User: The target is the bacterial toxin 28 domain-containing protein from the Terrabacteria group.

Target sequence: MKNQQLVATKAVDKVDDVTNVNDPYNIAKQGGKHSGFYNEYAKKPDSQIRKGIESINKQISEHQKKIEAPQKFIPDFDNLDPRQQKALPDKWQSGINRQSEQKTISSSAKLIS

Starting nanobody, numbered sequentially along the chain: QVQLVESGGGLVQAGGSLRLSCAASGRTSSIDVIGWFRQAPGKERDIVAAINTLAGVTYYADSVKGRFTISRDNAKNTVYLQMNSLKPEDTAVYYCNALATDPVTGRVYDSWGQGTQVTVSS

Folding the sequences together gives this model.
């Protein structure tokens, strides 16, 4: 009997946990991370939401280019302290992660609007 | 760039079930969000359910929550709408829609299917 209850609890918790943890739109809508962005953008006209998504796409692309070829953007990159050589791409990747969550929020809001 | 073909519509008694399919082809990796809209005669097209491919997040209109389930089979590039406990108010043409990003320009565009009729008799 414990196994059946454990399996059912895991399935419900896994679905709920995955949805809540990996659901940037509902987290923002309920006052969590990115709630300020949601409140500003989710009620905008369709054309403004679309322009915001296009701006986010551009910013993500620019960060990806920097990660792929940092020496094109930082002339002496290969001679930087190894800690800086890691920290700069890590910072750019963190920006991409944040922007991807905002893209999820905006694109979901666009379909609803 | 992205082509969508719906199937699975038909006539069903109130309380019954149907499963709609939306097969996507073309540049399917460009799809950011895919979902279902419906349009009853004389009304505007309204969202029913959607799935955001970036995070797997699902959305449902309040009128269908608990009755409809959207799901995705990535291997088949197909999105499903399982419609249970159907009501006459669910009668409409159901359209698949994808919101996609052009990977070259970064522009956002919609793709629509032709629609499939769902009729729920009382």
């Amino acid at each position: 009997m414990k196994n059946q209850q454990l399996v059912a609890t895991k399935a419900v918790d896994k679905v709920d946990d995955v949805t809540n943890v990996n659901d940037p739109y509902n987290i923002a809508k309920q006052g969590g991370k990115h709630s300020g962005f949601y409140n500003e953008y989710a009620k905008k006209p369709d054309s403004q939401i679309r322009k915001g998504i296009e701006s986010i796409n551009k910013q993500i692309s620019e960060h990806q280019k920097k990660i792929e070829a940092p020496q094109k953007f930082i002339p002496d990159f290969d001679n930087l302290d190894p800690r800086q050589q890691k920290a700069l791409p890590d910072k750019w990747q963190s920006g991409i992660n944040r922007q991807s969550e905002q893209k999820t929020i905006s694109s979901s809001a666009k379909l609803i609007s | 760039q992205v082509q969508l073909v719906e199937s699975g519509g038909g006539l069903v008694q109130a309380g019954g079930s149907l499963r709609l399919s939306c097969a996507a082809s073309g540049r399917t990796s460009s799809i950011d969000v895919i979902g279902w809209f419906r349009q009853a005669p004389g009304k505007e097209r309204d969202i029913v359910a959607a799935i955001n491919t970036l995070a797997g997040v699902t959305y449902y209109a309040d009128s269908v929550k608990g009755r409809f389930t959207i799901s995705r089979d990535n291997a088949k590039n197909t999105v499903y709408l399982q419609m249970n406990s159907l009501k006459p108010e669910d009668t409409a043409v159901y359209y698949c829609n994808a919101l996609a990003t052009d990977p070259v320009t970064g522009r956002v565009y919609d793709s629509w299917g032709q629609g499939t009729q769902v009729t729920v008799s009382s």

Advisor: Every structure and outcome here is computed, and none has been checked by experiment.

User: What does Leu54→Glu in the binder's CDR2 do?

Advisor: The starting nanobody has no reliable placement on the target, so Leu54 has no known partners. The replacement is predicted to be harmful. The mutant is also poorly placed, so contacts cannot explain why, and the start remains the parent sequence.

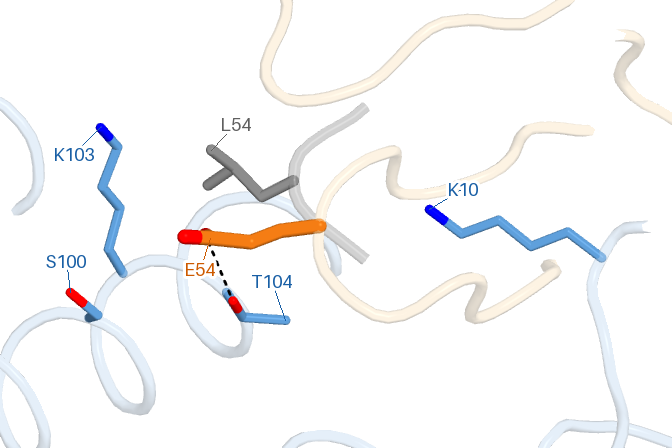
Leu54→Glu with target Lys103 and Thr104, showing the old side chain in gray, the new one in orange and target residues in blue. Throughout, dashed lines are the polar contacts of just the one model drawn; only those that persist from model to model count as bonds in the text.

User: What about Asp32→Ser in CDR1 with Val57→Leu in CDR2?

Advisor: Neither original residue has contacts that can be trusted. The calculation disfavors the pair, and it is dropped. Docking remains uncertain, leaving no structural explanation.

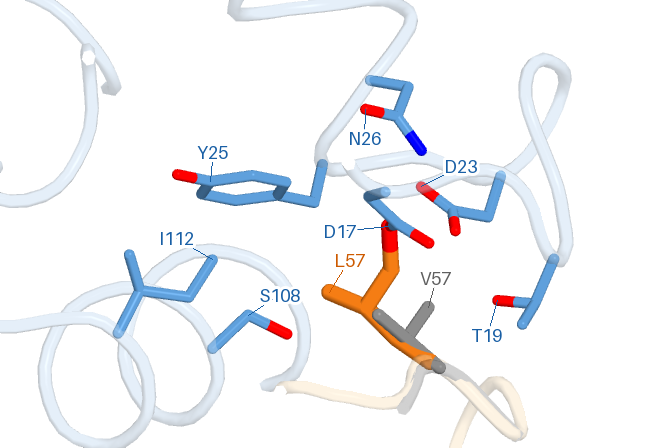
Val57→Leu with target Asp23, Tyr25 and Ser108, the old binder overlaid on the new pose.

User: And Asn52→Ser in CDR2?

Advisor: Asn52 likewise has no dependable partners. Predicted affinity is lower, so asparagine stays. Serine is a shorter polar residue, but without a settled pose there is no telling whether reach matters.

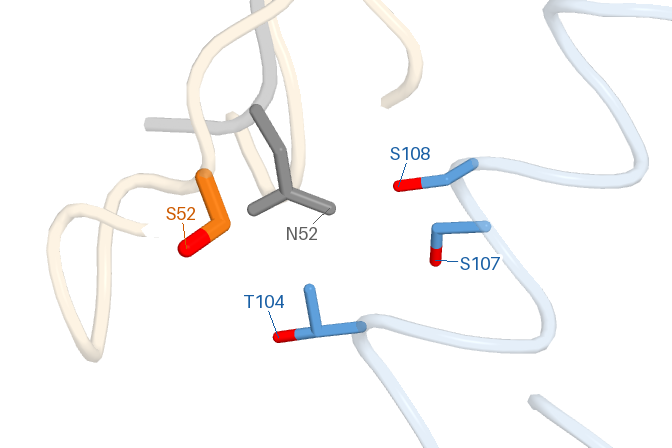
Asn52→Ser with target Thr104, Ser107 and Ser108.

User: How does Tyr59→Val in CDR2 fare?

Advisor: Tyr59's contacts are unknown too. The replacement is strongly favored by the calculation, and this mutant becomes the parent sequence. The nanobody now takes a defined position, with Val59 brushing the target's Tyr25, Ser108, Leu111 and Ile112. A compact nonpolar side chain probably suits this largely hydrophobic patch better than a bulky ring, letting the rest of the binder settle.

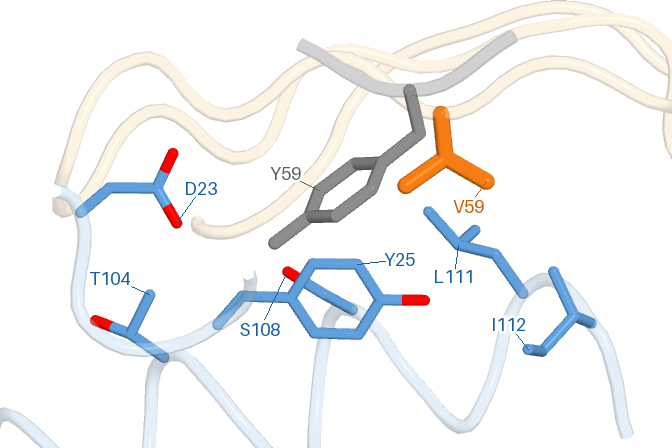
Tyr59→Val with target Tyr25, Ser108, Leu111 and Ile112.

User: What happens with Asp32→Gly plus Arg107→Tyr in CDR3?

Advisor: In the parent sequence, Asp32 rests against target Lys103 and forms a salt bridge with it, while Arg107 lies against target Glu54. Predicted affinity is much lower, and the parent sequence stands. The mutant has no reliable placement. Each replacement removes a charge that complements its neighbor on the target, so either could be responsible.

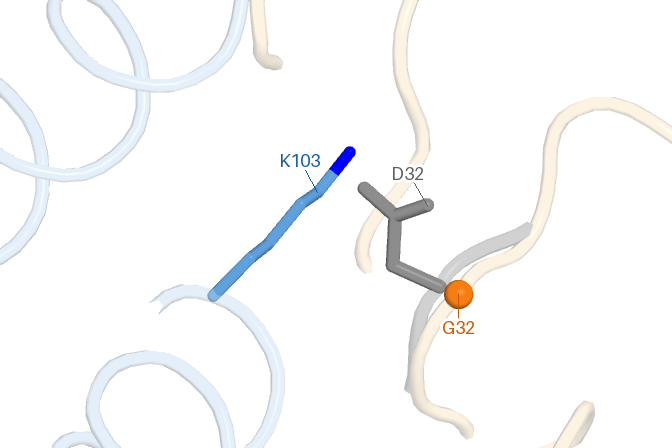
Asp32→Gly with target Lys103, the mutant overlaid on the earlier design's pose.

User: And Asp32→Asn with Thr105→Asp in CDR3?

Advisor: Asp32 holds that salt bridge to target Lys103, whereas Thr105 has no persistent partner. This pair is predicted to be harmful and is set aside. The binder shifts, leaving Asn32 grazing target Gln84 and Asp105 still unengaged. Binder Asn52 loses hydrogen bonds to target Ser107 and Ser108, and binder Thr101 loses its bond to Lys103. Asparagine keeps aspartate's shape without its charge, which suggests that the charge helps anchor the pose, though Asp105 may share the blame.

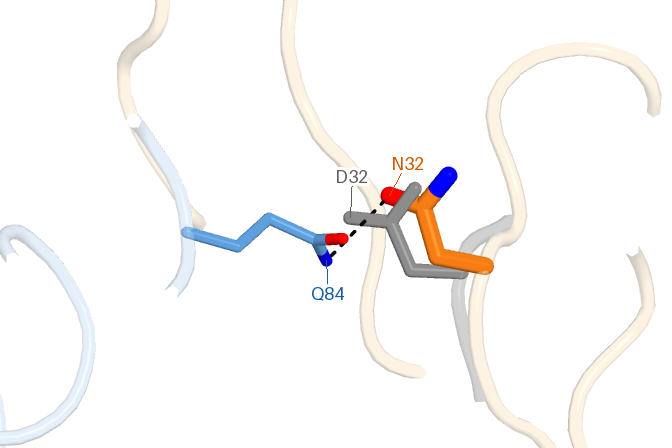
Asp32→Asn with target Gln84, the old binder overlaid on the new pose.

User: What about Leu99→Gln and Thr101→Arg, both in CDR3?

Advisor: Leu99 sits against target Lys110, and Thr101 hydrogen-bonds to target Asn57 and Lys103. The calculation strongly disfavors the mutant, so both original residues stay. No dependable pose remains. Arginine would put a long, positive side chain beside Lys103, and glutamine gives up nonpolar surface, but their effects cannot be separated.

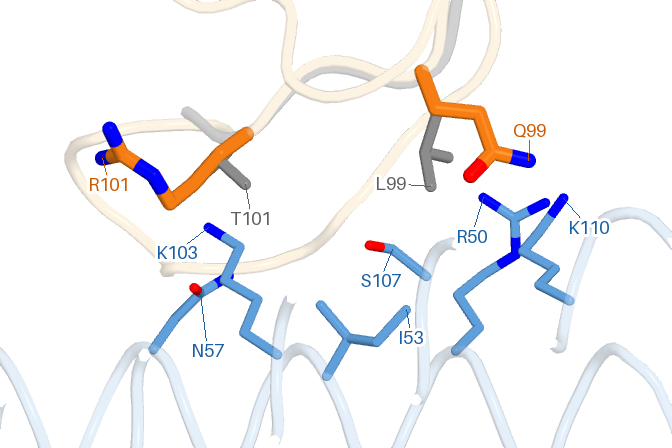
Leu99→Gln and Thr101→Arg with target Asn57, Lys103 and Lys110, the mutant overlaid on the earlier design's pose.

User: How about Thr101→Trp with Gly106→His in CDR3?

Advisor: Thr101 links target Asn57 and Lys103, and Gly106 hydrogen-bonds to the same asparagine through its backbone. Predicted affinity is lower, and neither replacement is kept. In a shifted pose, Trp101 leans on target Asn57 and His106 on target Lys58, without the earlier hydrogen bonds. Binder Asn52 also loses its bonds to target Ser108 and the Thr104 backbone, and binder Val57 leaves target Tyr25. Packing by the rings apparently fails to repay the lost polar contacts.

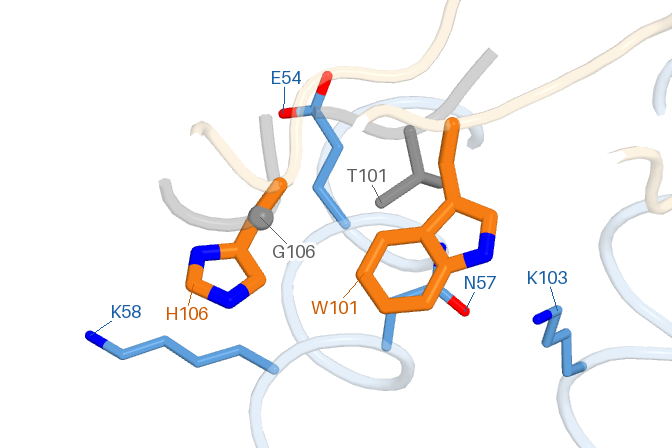
Thr101→Trp and Gly106→His with target Asn57, Lys58 and Lys103.

User: What does Asp32→Trp do alone?

Advisor: It replaces the residue paired with target Lys103 and is predicted to be very harmful, so aspartate stays. The nanobody can no longer be placed with confidence. This single replacement shows that position 32 matters, although the cause could be lost charge, added bulk or both.

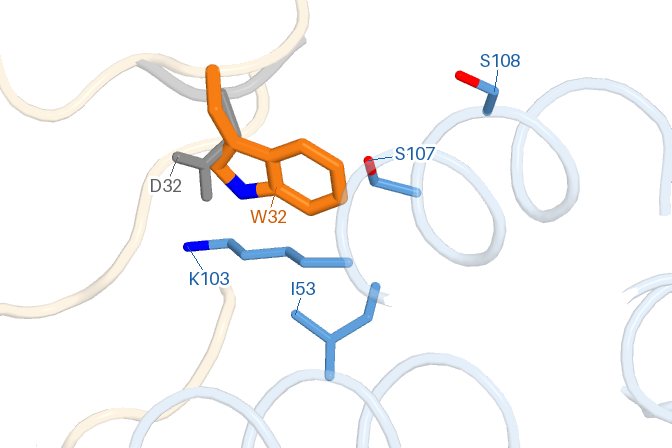
Asp32→Trp with target Ile53, Lys103 and Ser107, the mutant overlaid on the earlier design's pose.

User: And Thr101→Asp with Gly106→Asp?

Advisor: Both original residues hydrogen-bond to target Asn57, and Thr101 also reaches target Lys103. The pair is heavily disfavored by the calculation and is discarded. Its docking is unresolved. Nearby lysines might seem to invite acidic residues, but two carboxylates in one loop may repel each other or be costly to strip of water.

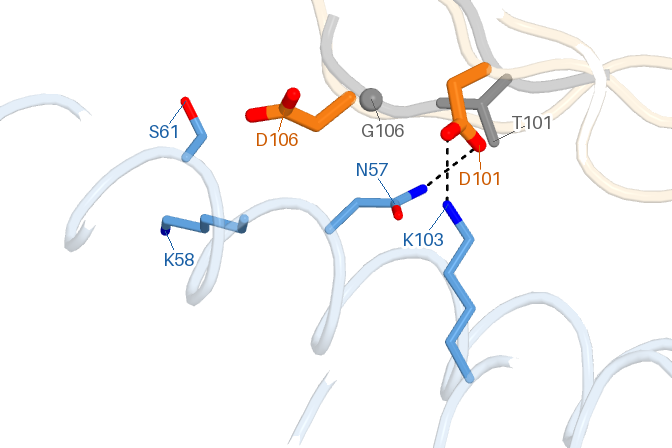
Thr101→Asp and Gly106→Asp with target Asn57, Lys58, Ser61 and Lys103.

User: What about Gly106→Gln alone?

Advisor: Glycine offers only its backbone hydrogen bond to target Asn57. The replacement is predicted to be helpful and joins Val59 in the parent sequence. Gln106 keeps that bond and lays its side chain along target Asn57, Lys58 and Ser61. A flexible, neutral, polar residue seems to suit this helix surface. Histidine and aspartate came with replacements at 101, so their own merits here are unknown.

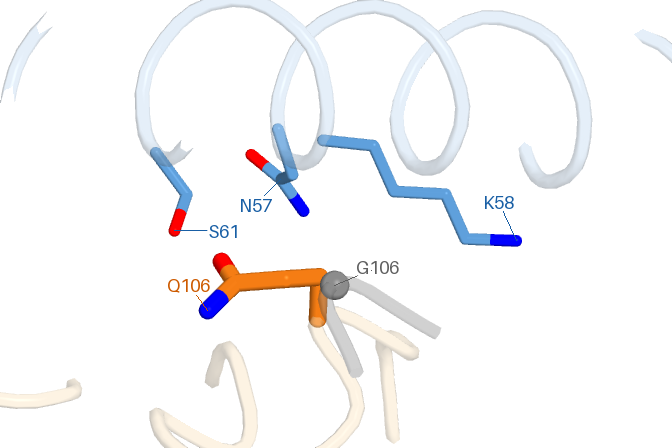
Gly106→Gln with target Asn57, Lys58 and Ser61.

User: How does Asn52→Gly with Leu99→Ala fare?

Advisor: Asn52 lies against target Thr104 and hydrogen-bonds to its backbone, as well as to Ser107 and Ser108. Leu99 now only skims target Arg50 and Lys110. Predicted affinity is far lower, so the parent sequence is unchanged. The mutant finds no settled position. Losing the asparagine's hydrogen bonds is the likelier cause, though shortening Leu99 may contribute.

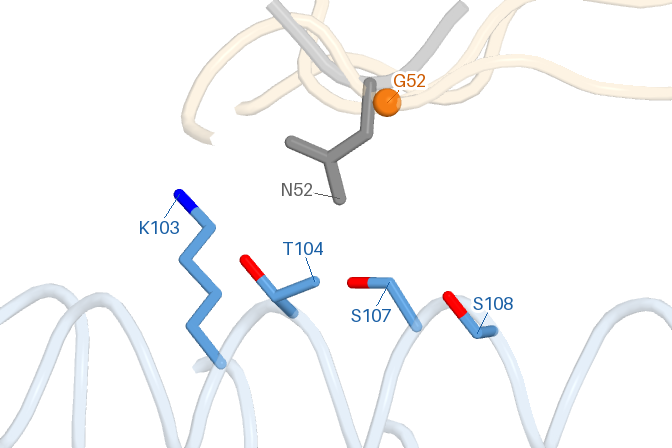
Asn52→Gly with target Thr104, Ser107 and Ser108.

User: And Ala50→Phe in CDR2?

Advisor: Ala50 sits against target Leu111. The calculation disfavors the replacement, and alanine stays. Phe50 contacts both Leu111 and Ser108 of the target, but binder Val59 loses its packing against Leu111. The ring probably crowds a patch that small side chains already cover.

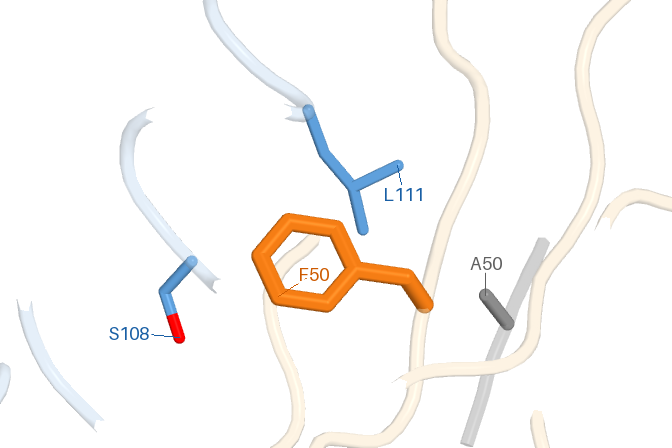
Ala50→Phe with target Ser108 and Leu111.

User: What about Asp110→Ser in CDR3?

Advisor: Asp110 forms a salt bridge with target Arg50. This replacement is predicted to be harmful and is not kept. Ser110 makes only a glancing contact with the arginine. Farther away, binder Asn52 loses its bond to target Ser108, and Val59 comes off target Leu111. The charge pair likely steadies the wider interface.

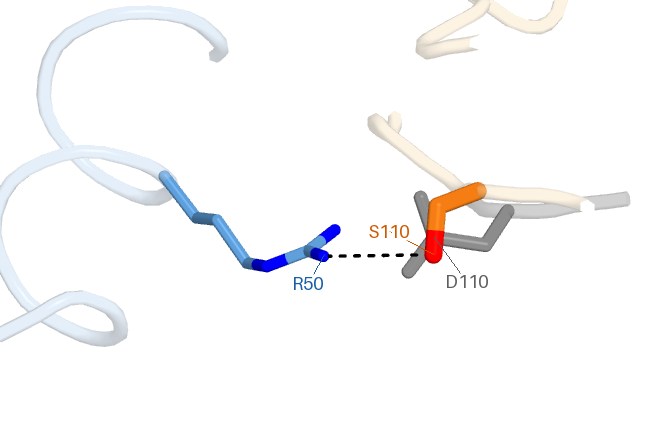
Asp110→Ser with target Arg50.

User: What happens with Val57→Ile and Val59→Tyr?

Advisor: Binder Val57 rests on target Asp23 and Tyr25, and Val59 on target Leu111. Predicted affinity is much lower, so both valines stay. The binder moves, with Ile57 retaining only Asp23 and Tyr59 meeting target Ile112 instead of Leu111. Binder Val108 gains a backbone hydrogen bond to target Arg50, which evidently does not compensate. The result fits the earlier sign that tyrosine is too large at 59, although Ile57 may add to the cost.

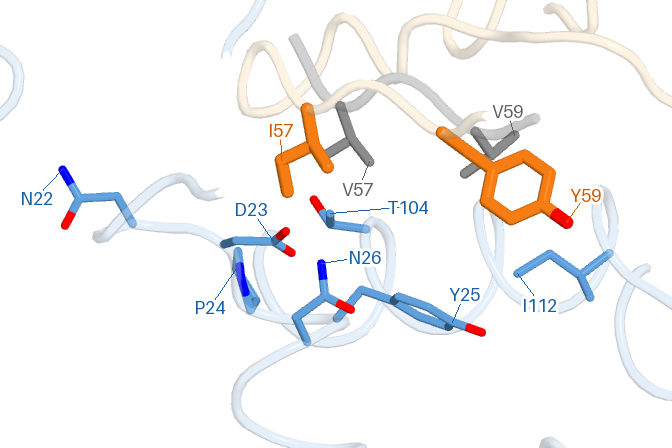
Val57→Ile and Val59→Tyr with target Asp23, Tyr25 and Ile112.

User: And Gly56→Asn with Val57→Asn in CDR2?

Advisor: Gly56 has no lasting contact, and Val57 lies against target Asp23 and Tyr25. The calculation strongly favors this mutant, which becomes the parent sequence. Asn56 lightly touches target Val18, while binder Asn57 stays against Asp23 and hydrogen-bonds to target Ser108. The pose shifts, and binder Arg107 gains a salt bridge with target Glu54. An amide at 57 plausibly suits these polar neighbors better than valine, but neither replacement can take the credit alone.

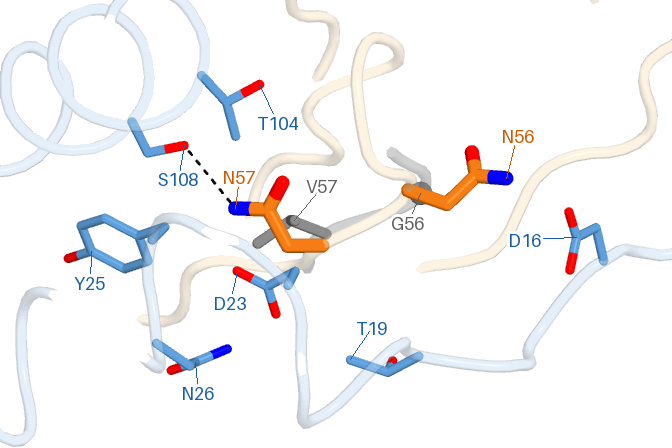
Gly56→Asn and Val57→Asn with target Asp23, Tyr25 and Ser108, the old binder overlaid on the new pose.

User: Which design is best overall?

Advisor: The one carrying Gly56→Asn, Val57→Asn, Tyr59→Val and Gly106→Gln. Its interface is modelled with confidence, and its predicted affinity is far higher than the start's.

Final sequence: QVQLVESGGGLVQAGGSLRLSCAASGRTSSIDVIGWFRQAPGKERDIVAAINTLANNTVYADSVKGRFTISRDNAKNTVYLQMNSLKPEDTAVYYCNALATDPVTQRVYDSWGQGTQVTVSS

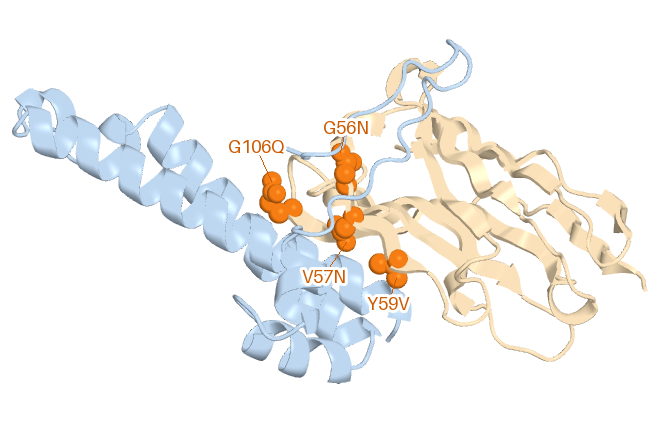
The final complex, with the target in pale blue, the binder in pale orange and side chains that differ from the start as orange spheres.

User: What does this target want from a binder?

Advisor: The predictions favor nonpolar cover for target Leu111, supplied by binder Val33, Phe37, Ile47, Ala50 and Val59, with small side chains at 50 and 59. Along the same target helix, binder Leu54 packs against Lys103 and Thr104, and the neutral amides of binder Asn52 and Asn57 hydrogen-bond around Ser108.

On the target's other main helix, binder Thr101 and Gln106 engage Asn57, while binder Val108 lies against Arg50, Ile53 and Glu54. Complementary charges appear to hold the arrangement together: binder Asp32 with target Lys103, binder Asp110 with target Arg50, and binder Arg107 with target Glu54.

The calculations argue against aromatic bulk at binder positions 32, 50 and 59, removing the charge at 32 or 110, shortening Asn52, and making Leu54 acidic. Large or charged residues at 101 also look best avoided, though that evidence comes only from paired replacements.